Interviewer: The target is biogenesis of lysosome-related organelles complex 1 subunit 7, from Steinernema.

Target sequence: MTSESSSSEPIGGGSELTEGIMTVIRPAIHRLDEQVHNTRISQVALATQIDELSQYLKEINDQQSDVHYDLDSYVTKLDDSRRRVSSVSQTLQSIQERLSQLQRGIARESHTQKQQIRPSTSDSSNL

Starting minibinder: MTKEEFLEKIDEALELTETSLENTTRLSKSAGPSSTYRPNIHNEELIDVLIKIRDKLREFEEENK

Predicted structure:
């Protein structure tokens, strides 16, 4: 004789649905973090190279005291480009920090869940 | 600083800009079509500037011959 409740209790399902969603989200966040990291590295390297080029172009322009090759406009354009690359780099750094915080939060939630330490007393949080 | 060293550094910067353009383009694809974040546009403009600087210096060489 087996006792069986004929009703499906869908309540605790919030935890299972959340974990299913997190299984998809975790790898996507990791891939995005790698892409942001790689892009930021290339932006920093580019900004450094642009700064070196701007300095060298200024030196060439100064050495041509008798002839003006209109290099001043290119120096200005390089300086504008450096500022734009630096702005992109700052934005990517902010995104990377947010992604790192998100990844740590996901890891804590997964660790806590595996330790089975929650008697599920704190599941509602809309206050 | 020699002109040859400067031209070499321009070529290095073009290579870095191509890498940056590739990375920013991949990032834009990952963000999806509704993203307004488009750092790849700055890389395209920089490529144009670097090429123009290189071409200008090559013109000066031809004038000095």
């Amino acid at each position: 004789m087996t006792s069986e409740s004929s009703s499906s209790e869908p309540i605790g399902g919030g935890s299972e649905l959340t974990e299913g969603i997190m299984t998809v989200i975790r790898p996507a966040i990791h891939r995005l973090d790698e892409q942001v990291h790689n892009t930021r590295i290339s932006q920093v390297a580019l900004a450094t190279q642009i700064d070196e080029l701007s300095q060298y172009l200024k030196e060439i322009n100064d050495q041509q005291s008798d002839v003006h090759y209109d290099l001043d406009s290119y120096v200005t354009k390089l300086d504008d480009s450096r500022r734009r690359v630096s702005s992109v780099s700052q934005t990517l750094q902010s995104i990377q920090e947010r992604l790192s915080q998100l990844q740590r939060g996901i890891a804590r939630e997964s660790h806590t869940q595996k330790q089975q330490i929650r008697p599920s007393t704190s599941d509602s949080s809309n206050l | 600083m020699t002109k040859e060293e400067f031209l070499e550094k321009i070529d290095e910067a073009l290579e870095l800009t191509e890498t940056s353009l590739e990375n920013t383009t991949r990032l834009s694809k990952s963000a999806g079509p509704s993203s307004t974040y488009r750092p790849n546009i700055h890389n395209e403009e920089l490529i144009d500037v670097l090429i123009k600087i290189r071409d200008k210096l090559r013109e000066f060489e031809e004038e000095n011959k």

Designer: All structures and binding outcomes here are computed predictions, not measurements.

Interviewer: The first variant combines K9->D and T24->I. Binder K9 forms a salt bridge with target E52, makes a backbone hydrogen bond with Q49 and rests against Y56, while binder T24 grazes target T39 and Q43. Would this be a stronger or a weaker candidate?

Designer: Weaker, the predictions suggest, with no reliable placement on the target. Aspartate would put a negative charge beside target E52, a plausible cause, though either substitution could be responsible.

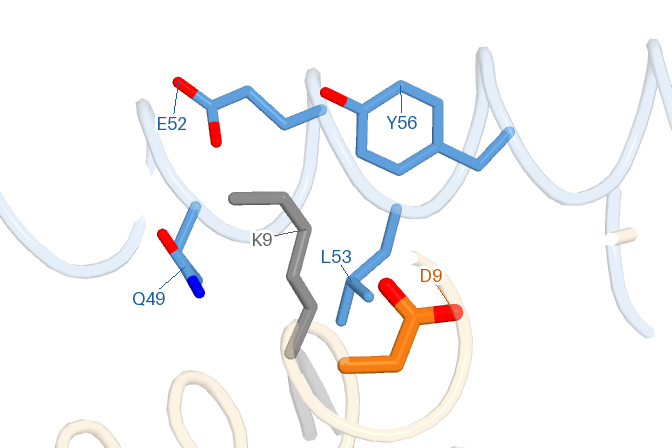
K9->D near target Q49, E52, L53 and Y56, overlaid on the parent's pose, with the old side chain gray, the new one orange and target residues blue. These views use one predicted model apiece and draw its polar contacts as dashes; the description keeps to bonds found in a majority of the models.

Interviewer: Next come K9->Q, I10->L and P39->R. Besides K9's contacts, binder I10 brushes target L53, and binder P39 sits against target V88. Is binding predicted to stay intact?

Designer: No, it is predicted to suffer, and the binding geometry is uncertain. Neutral glutamine cannot keep the salt bridge either, which may matter, but the other substitutions cloud that reading.

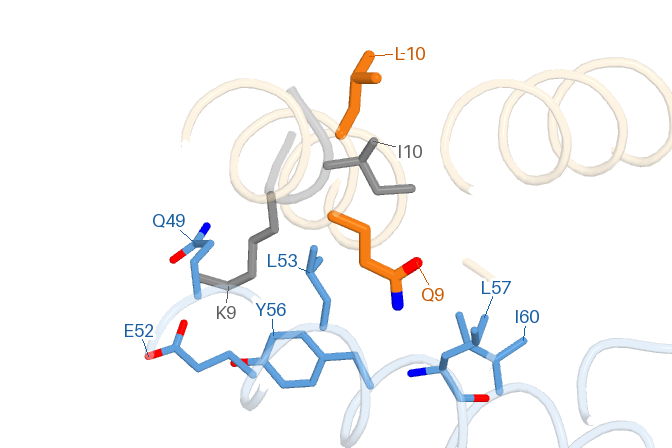
K9->Q and I10->L, overlaid on the parent's pose, near target Q49, E52, L53 and Y56.

Interviewer: In the binder's second helix, H42 touches target R84, and K52 touches target Y74. With H42->M and K52->E, is modelled binding tighter?

Designer: No, about as tight, so the parent sequence stays. Methionine reaches target R84, V85 and V88, and glutamate keeps Y74 while pairing with target K77. Losses elsewhere may offset this: binder K9 drops its bond to target Q49, and binder L27 leaves target T39.

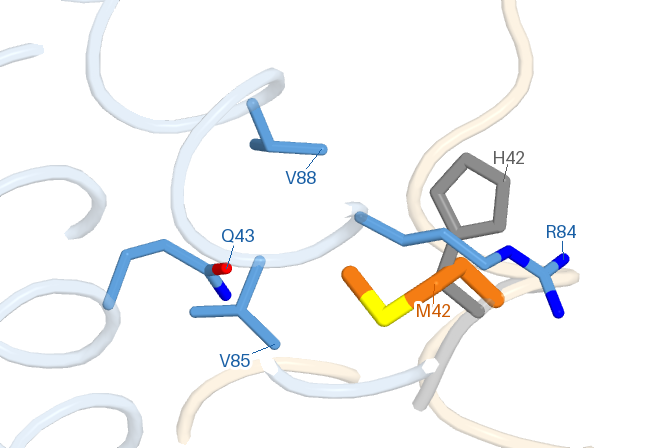
H42->M with target R84, V85 and V88.

Interviewer: Binder A13 lightly touches target L46, Q49 and L53, binder L27 meets target T39, and binder N43 skims target Q43 and L46. If we introduce A13->Q, L27->K and N43->I, should we expect improvement?

Designer: No, expect a decline. No dependable complex emerges. Polar side chains at binder positions 13 and 27 may suit the target's largely hydrophobic face poorly, but no substitution is isolated.

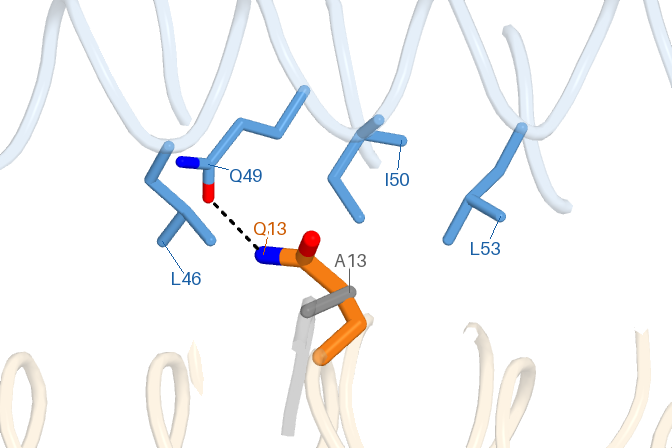
A13->Q with target L46, Q49, I50 and L53.

Interviewer: In the first helix, binder S20 hydrogen-bonds to target Q43, and binder A31 has no steady partner. Do S20->F and A31->M give better predicted affinity?

Designer: Yes, better predicted affinity, and both enter the parent sequence. Phenylalanine lies among target T39, S42, Q43, L46, V85 and V88, spanning two helices, while methionine reaches target I95. Burying more nonpolar surface probably outweighs serine's lost hydrogen bond, though the credit cannot be divided.

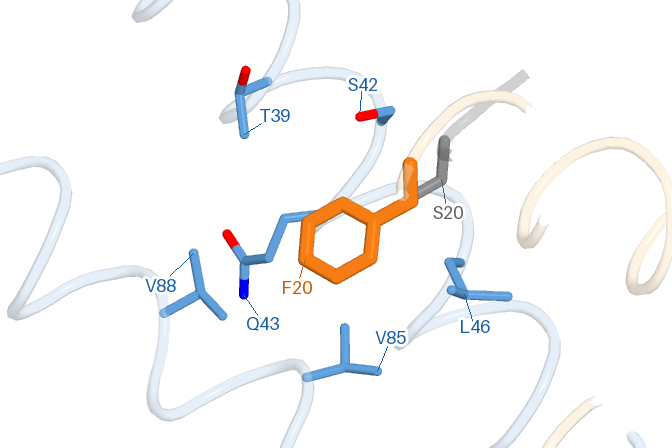
S20->F with target T39, S42, Q43, L46, V85 and V88.

Interviewer: Binder L27 now nestles against target L32, V36 and I95. Would L27->A make a stronger or a weaker candidate?

Designer: Far weaker, by prediction, and the binder has no convincing placement. This substitution comes alone, so the effect belongs to position 27. Alanine is probably too short to fill the hydrophobic space between the target's helices.

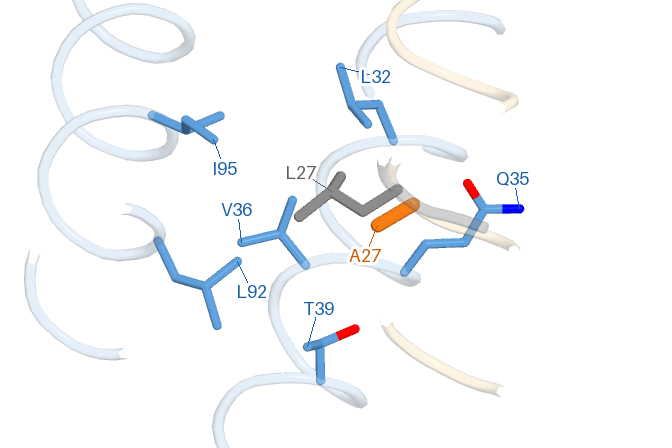
L27->A with target L32, V36, L92 and I95.

Interviewer: Consider M1->W, N23->A and F60->W. Binder M1 leans on target Y56, and binder F60 has no steady contact in this parent. Binder N23 touches target T39 and hydrogen-bonds to S42 and the N38 backbone. Does modelled binding stay intact?

Designer: No, modelled binding is impaired. The tryptophans touch target Y56 and V67, respectively, and alanine retains target T39, adding a backbone hydrogen bond. Losing asparagine's bonds may be the cost, along with the lost bond from binder S30 to target Q35.

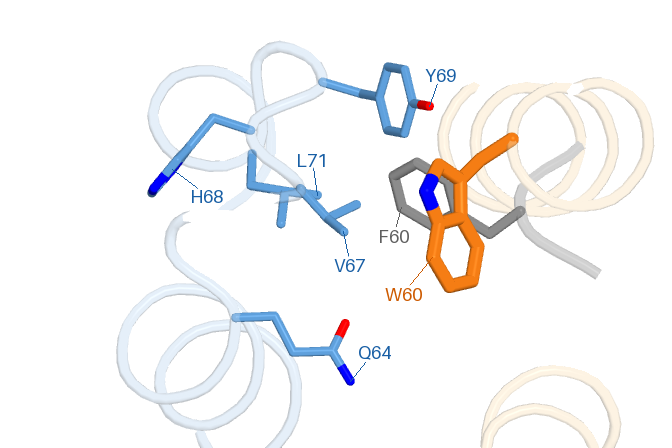
F60->W with target Q64, V67, H68, Y69 and L71.

Interviewer: Binder K3 grazes target Y56, and binder I53 fits against target L57, Y74 and L78. Is the variant with K3->A and I53->F predicted to bind more tightly?

Designer: No, less tightly in the prediction. Phenylalanine keeps target L57 and Y74 but trades L78 for L71, and binder V49 also loses target L78. The ring may fit this groove less well than branched isoleucine, although K3->A could contribute.

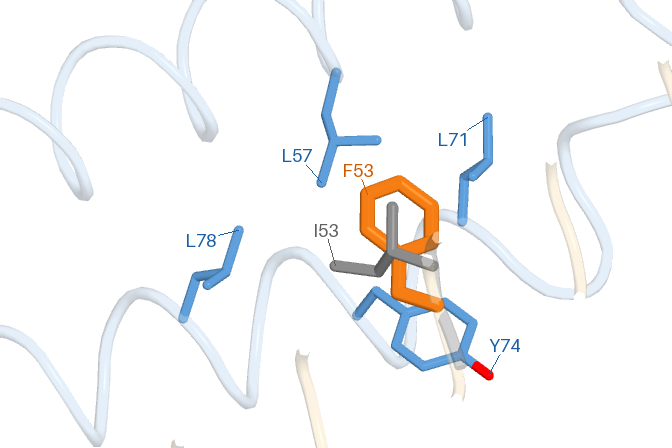
I53->F with target L57, L71, Y74 and L78.

Interviewer: Binder F6 contacts target L53, Y56 and L57, binder V49 contacts target K77 and L78, and the binder's own L57 has no consistent partner. Should we expect F6->K, V49->A and L57->A to help?

Designer: No, expect a large decline, with no trustworthy bound arrangement. Putting a charge against a hydrophobic patch while shortening two nonpolar side chains probably undermines this end of the interface.

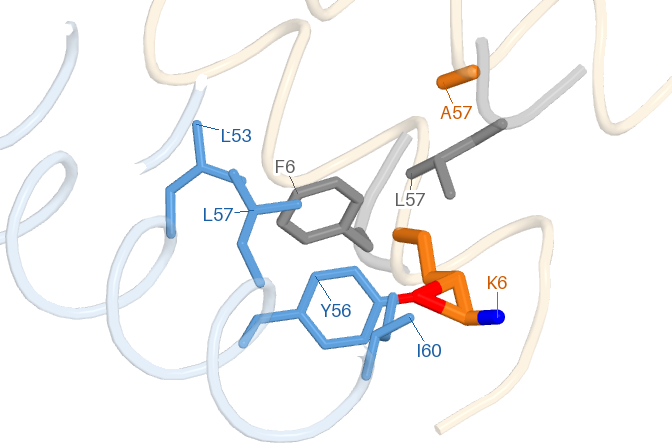
F6->K and L57->A with target L53, Y56, L57 and I60.

Interviewer: What about L57->F alone, at that same unengaged binder position? Is computed affinity better than the parent's?

Designer: Yes, computed affinity improves, and F57 joins the parent sequence. The larger ring reaches target L57 and I60, apparently covering hydrophobic surface that leucine does not steadily reach.

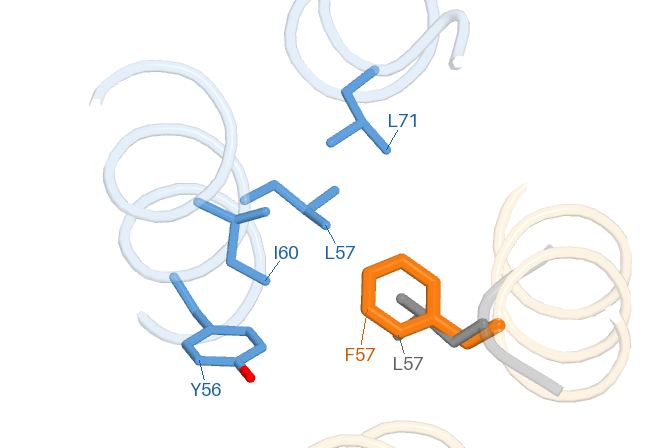
L57->F with target Y56, L57, I60 and L71.

Interviewer: Binder R26 lies against target Q35. Would R26->E be a stronger or a weaker candidate?

Designer: Neither; it is predicted to be about equivalent, and R26 stays. Glutamate only brushes target Q35. Since reversing the charge changes so little, this contact probably contributes little.

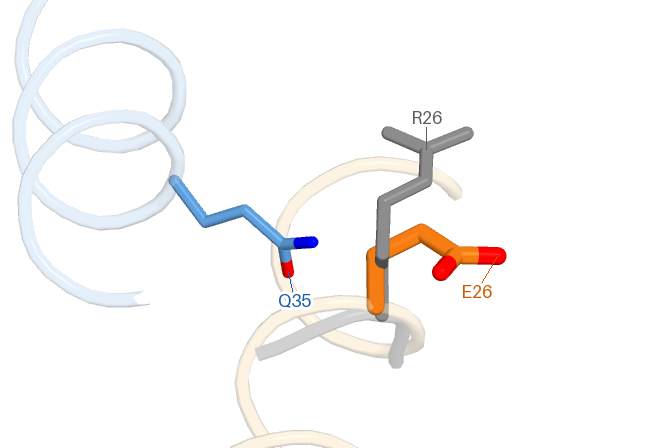
R26->E with target Q35.

Interviewer: Take K3->Y, F6->L and S30->T. Binder K3 skims target Y56, and binder F6 covers target L53, Y56 and L57. Binder S30 touches target L32 and hydrogen-bonds to Q35. Is predicted binding preserved?

Designer: Yes, and it is predicted to improve, so all three are carried forward. Tyrosine has no steady target contact, leucine keeps only target Y56, and threonine preserves the Q35 bond. Binder M31 gains target L32, while binder F20 and L27 lose target T39 and V36, respectively. These contacts do not explain the gain.

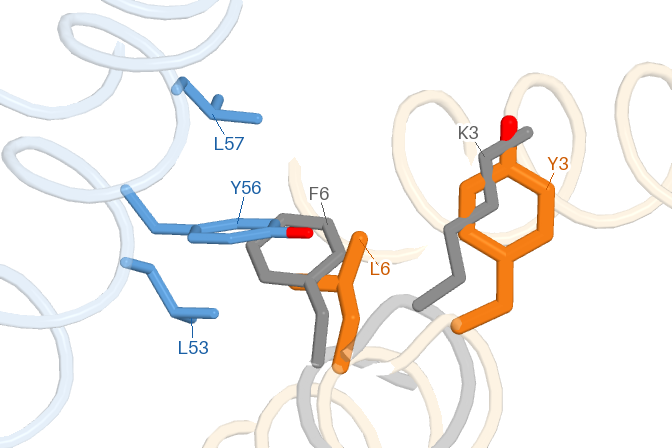
F6->L and K3->Y with target L53, Y56 and L57.

Interviewer: Binder T17 grazes target L46, binder P39 now lacks a steady partner, and binder L46 sits against target L46, I50 and S81. Do T17->V, P39->I and L46->V tighten modelled binding?

Designer: No, modelled binding is much weaker. Binder V17 meets target L46, I39 meets target V88 and T91, and V46 touches target S81 and V85 but not L46 or I50. Elsewhere, binder K9, F20 and L27 lose target E52, V85 and I95, respectively. The new contacts seem a poor exchange for the established ones.

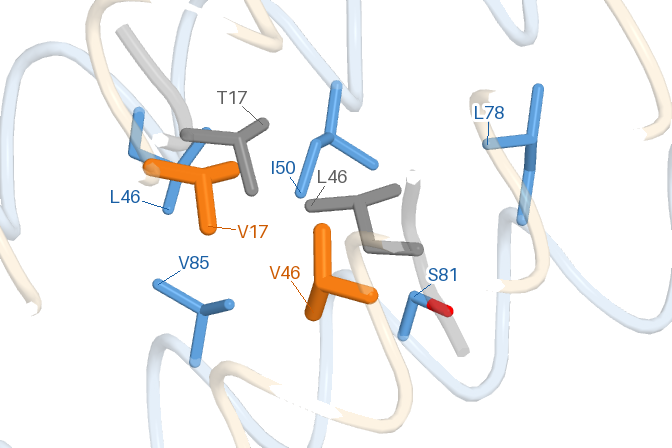
L46->V and T17->V with target L46, I50, S81 and V85.

Interviewer: Next are A13->M, F20->L and F60->I. Binder A13 brushes target L46, Q49 and L53, binder F20 spans target S42, Q43, L46, V85 and V88, and binder F60 now touches target Y69. Should we expect improvement?

Designer: No, expect a decline. Methionine engages target Q49, I50 and L53, and isoleucine keeps Y69, but leucine holds only target S42 and Q43. Losing the ring's bridge between helices is a likely contributor, though it is not isolated.

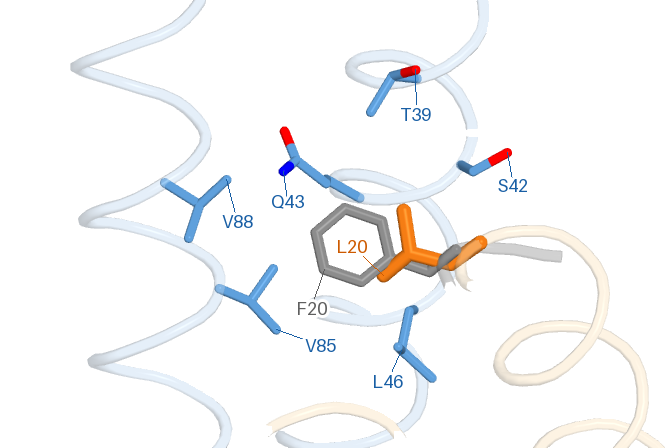
F20->L with target S42, Q43, L46, V85 and V88.

Interviewer: Binder L16 rests on target A45, L46 and Q49. Suppose L16->A accompanies L46->V and F60->I, whose original contacts we have just covered. Is predicted affinity better?

Designer: No, predicted affinity is poorer. Alanine retains only target L46, valine scarcely reaches target I50 and S81, and isoleucine still meets target Y69. The shorter side chains probably leave the middle of the interface loosely filled.

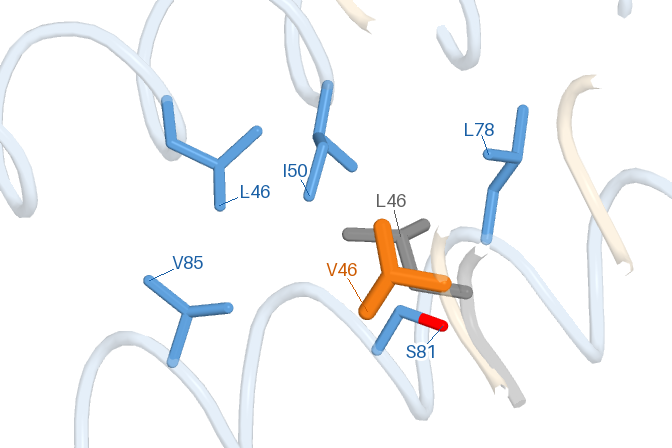
L46->V with target L46, I50, S81 and V85.

Interviewer: And with just L16->A and F60->I, leaving binder L46 in place, is the candidate stronger or weaker than the parent?

Designer: Weaker again, by prediction, so the decline does not require L46->V. Alanine again loses target A45 and Q49, and binder K9 and E12 lose their hydrogen bonds to Q49. Binder L16 may support that cluster. Still, F60->I keeps target Y69 yet appears only in declining variants, so it could share the blame.

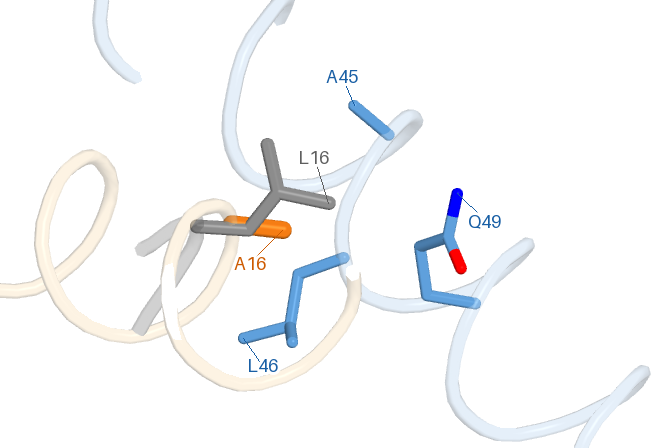
L16->A with target A45, L46 and Q49.

Interviewer: Binder M1 lies against target Y56 and makes a backbone hydrogen bond with it, while binder F57 covers target L57 and I60. Do M1->A and F57->R leave computed binding intact?

Designer: No, computed binding is badly impaired. Alanine has no lasting contact, and arginine only grazes target I60. Binder T2 and E5 pick up target Y56, but apparently cannot compensate. A charge likely suits the hydrophobic patch poorly, consistent with the earlier gain from L57->F, though M1->A may also matter.

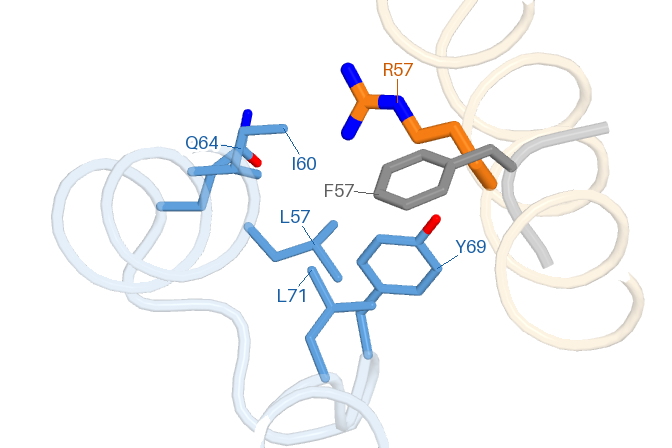
F57->R with target L57, I60, Q64, Y69 and L71.

Interviewer: Binder L50 makes only glancing contact with target L53 and L78. Is the L50->E variant predicted to bind more tightly?

Designer: No, it is predicted to bind far less tightly. The binder sits differently, and glutamate finds no steady target partner. The original arrangement would probably bury its charge among nonpolar residues, so even a lightly touching position can be demanding.

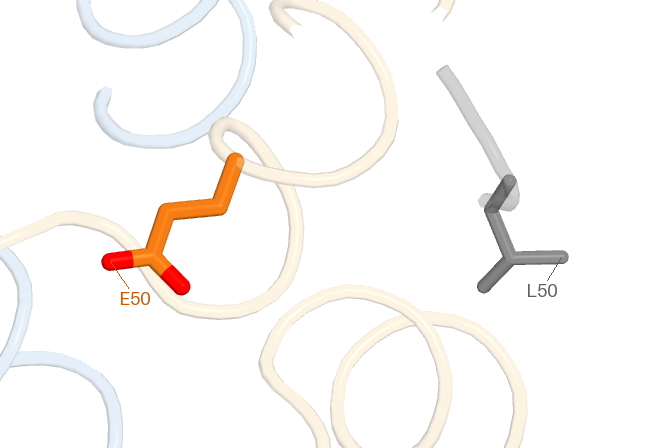
L50->E with the parent binder overlaid on the new pose and no target residue close enough to draw.

Interviewer: Which design comes out best overall?

Designer: The one carrying K3->Y, F6->L, S20->F, S30->T, A31->M and L57->F. It is predicted to bind far better than the starting design, with a confidently modelled interface.

Final sequence: MTYEELLEKIDEALELTETFLENTTRLSKTMGPSSTYRPNIHNEELIDVLIKIRDKFREFEEENK

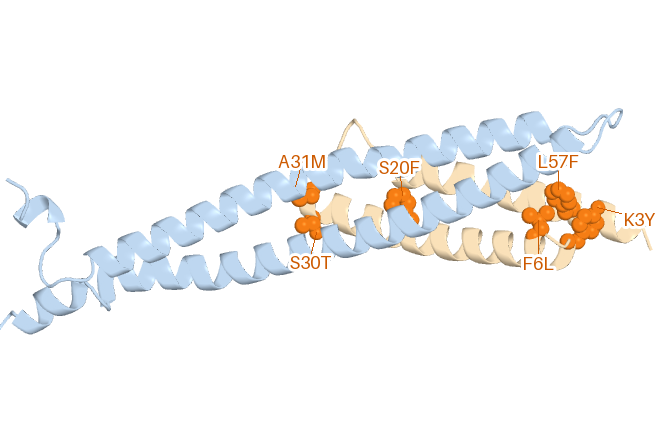
The whole final complex, with the target pale blue, the binder pale orange and side chains that differ from the start as orange spheres.

Interviewer: What does this target want from a binder?

Designer: The predictions favor substantial hydrophobic side chains along its helices. The clearest cases are binder L27, by target I95, and binder F57, against target L57 and I60. Combined substitutions also point to an aromatic ring at binder position 20, bridging target L46, V85 and V88. More tentatively, they support leucines at binder positions 16 and 46, methionine at 31, isoleucine at 53 and a nonpolar residue at 6.

Around that core, they appear to favor keeping polar partners: binder K9 with target E52 and Q49, and binder N23 with target N38 and S42. Binder position 26 tolerates either charge. The predictions disfavor alanine at binder position 27 and glutamate at 50, and probably charges at 6 or 57 and smaller side chains at 16, 20 or 46. They give little reason to add contacts at the expense of those already holding the interface together.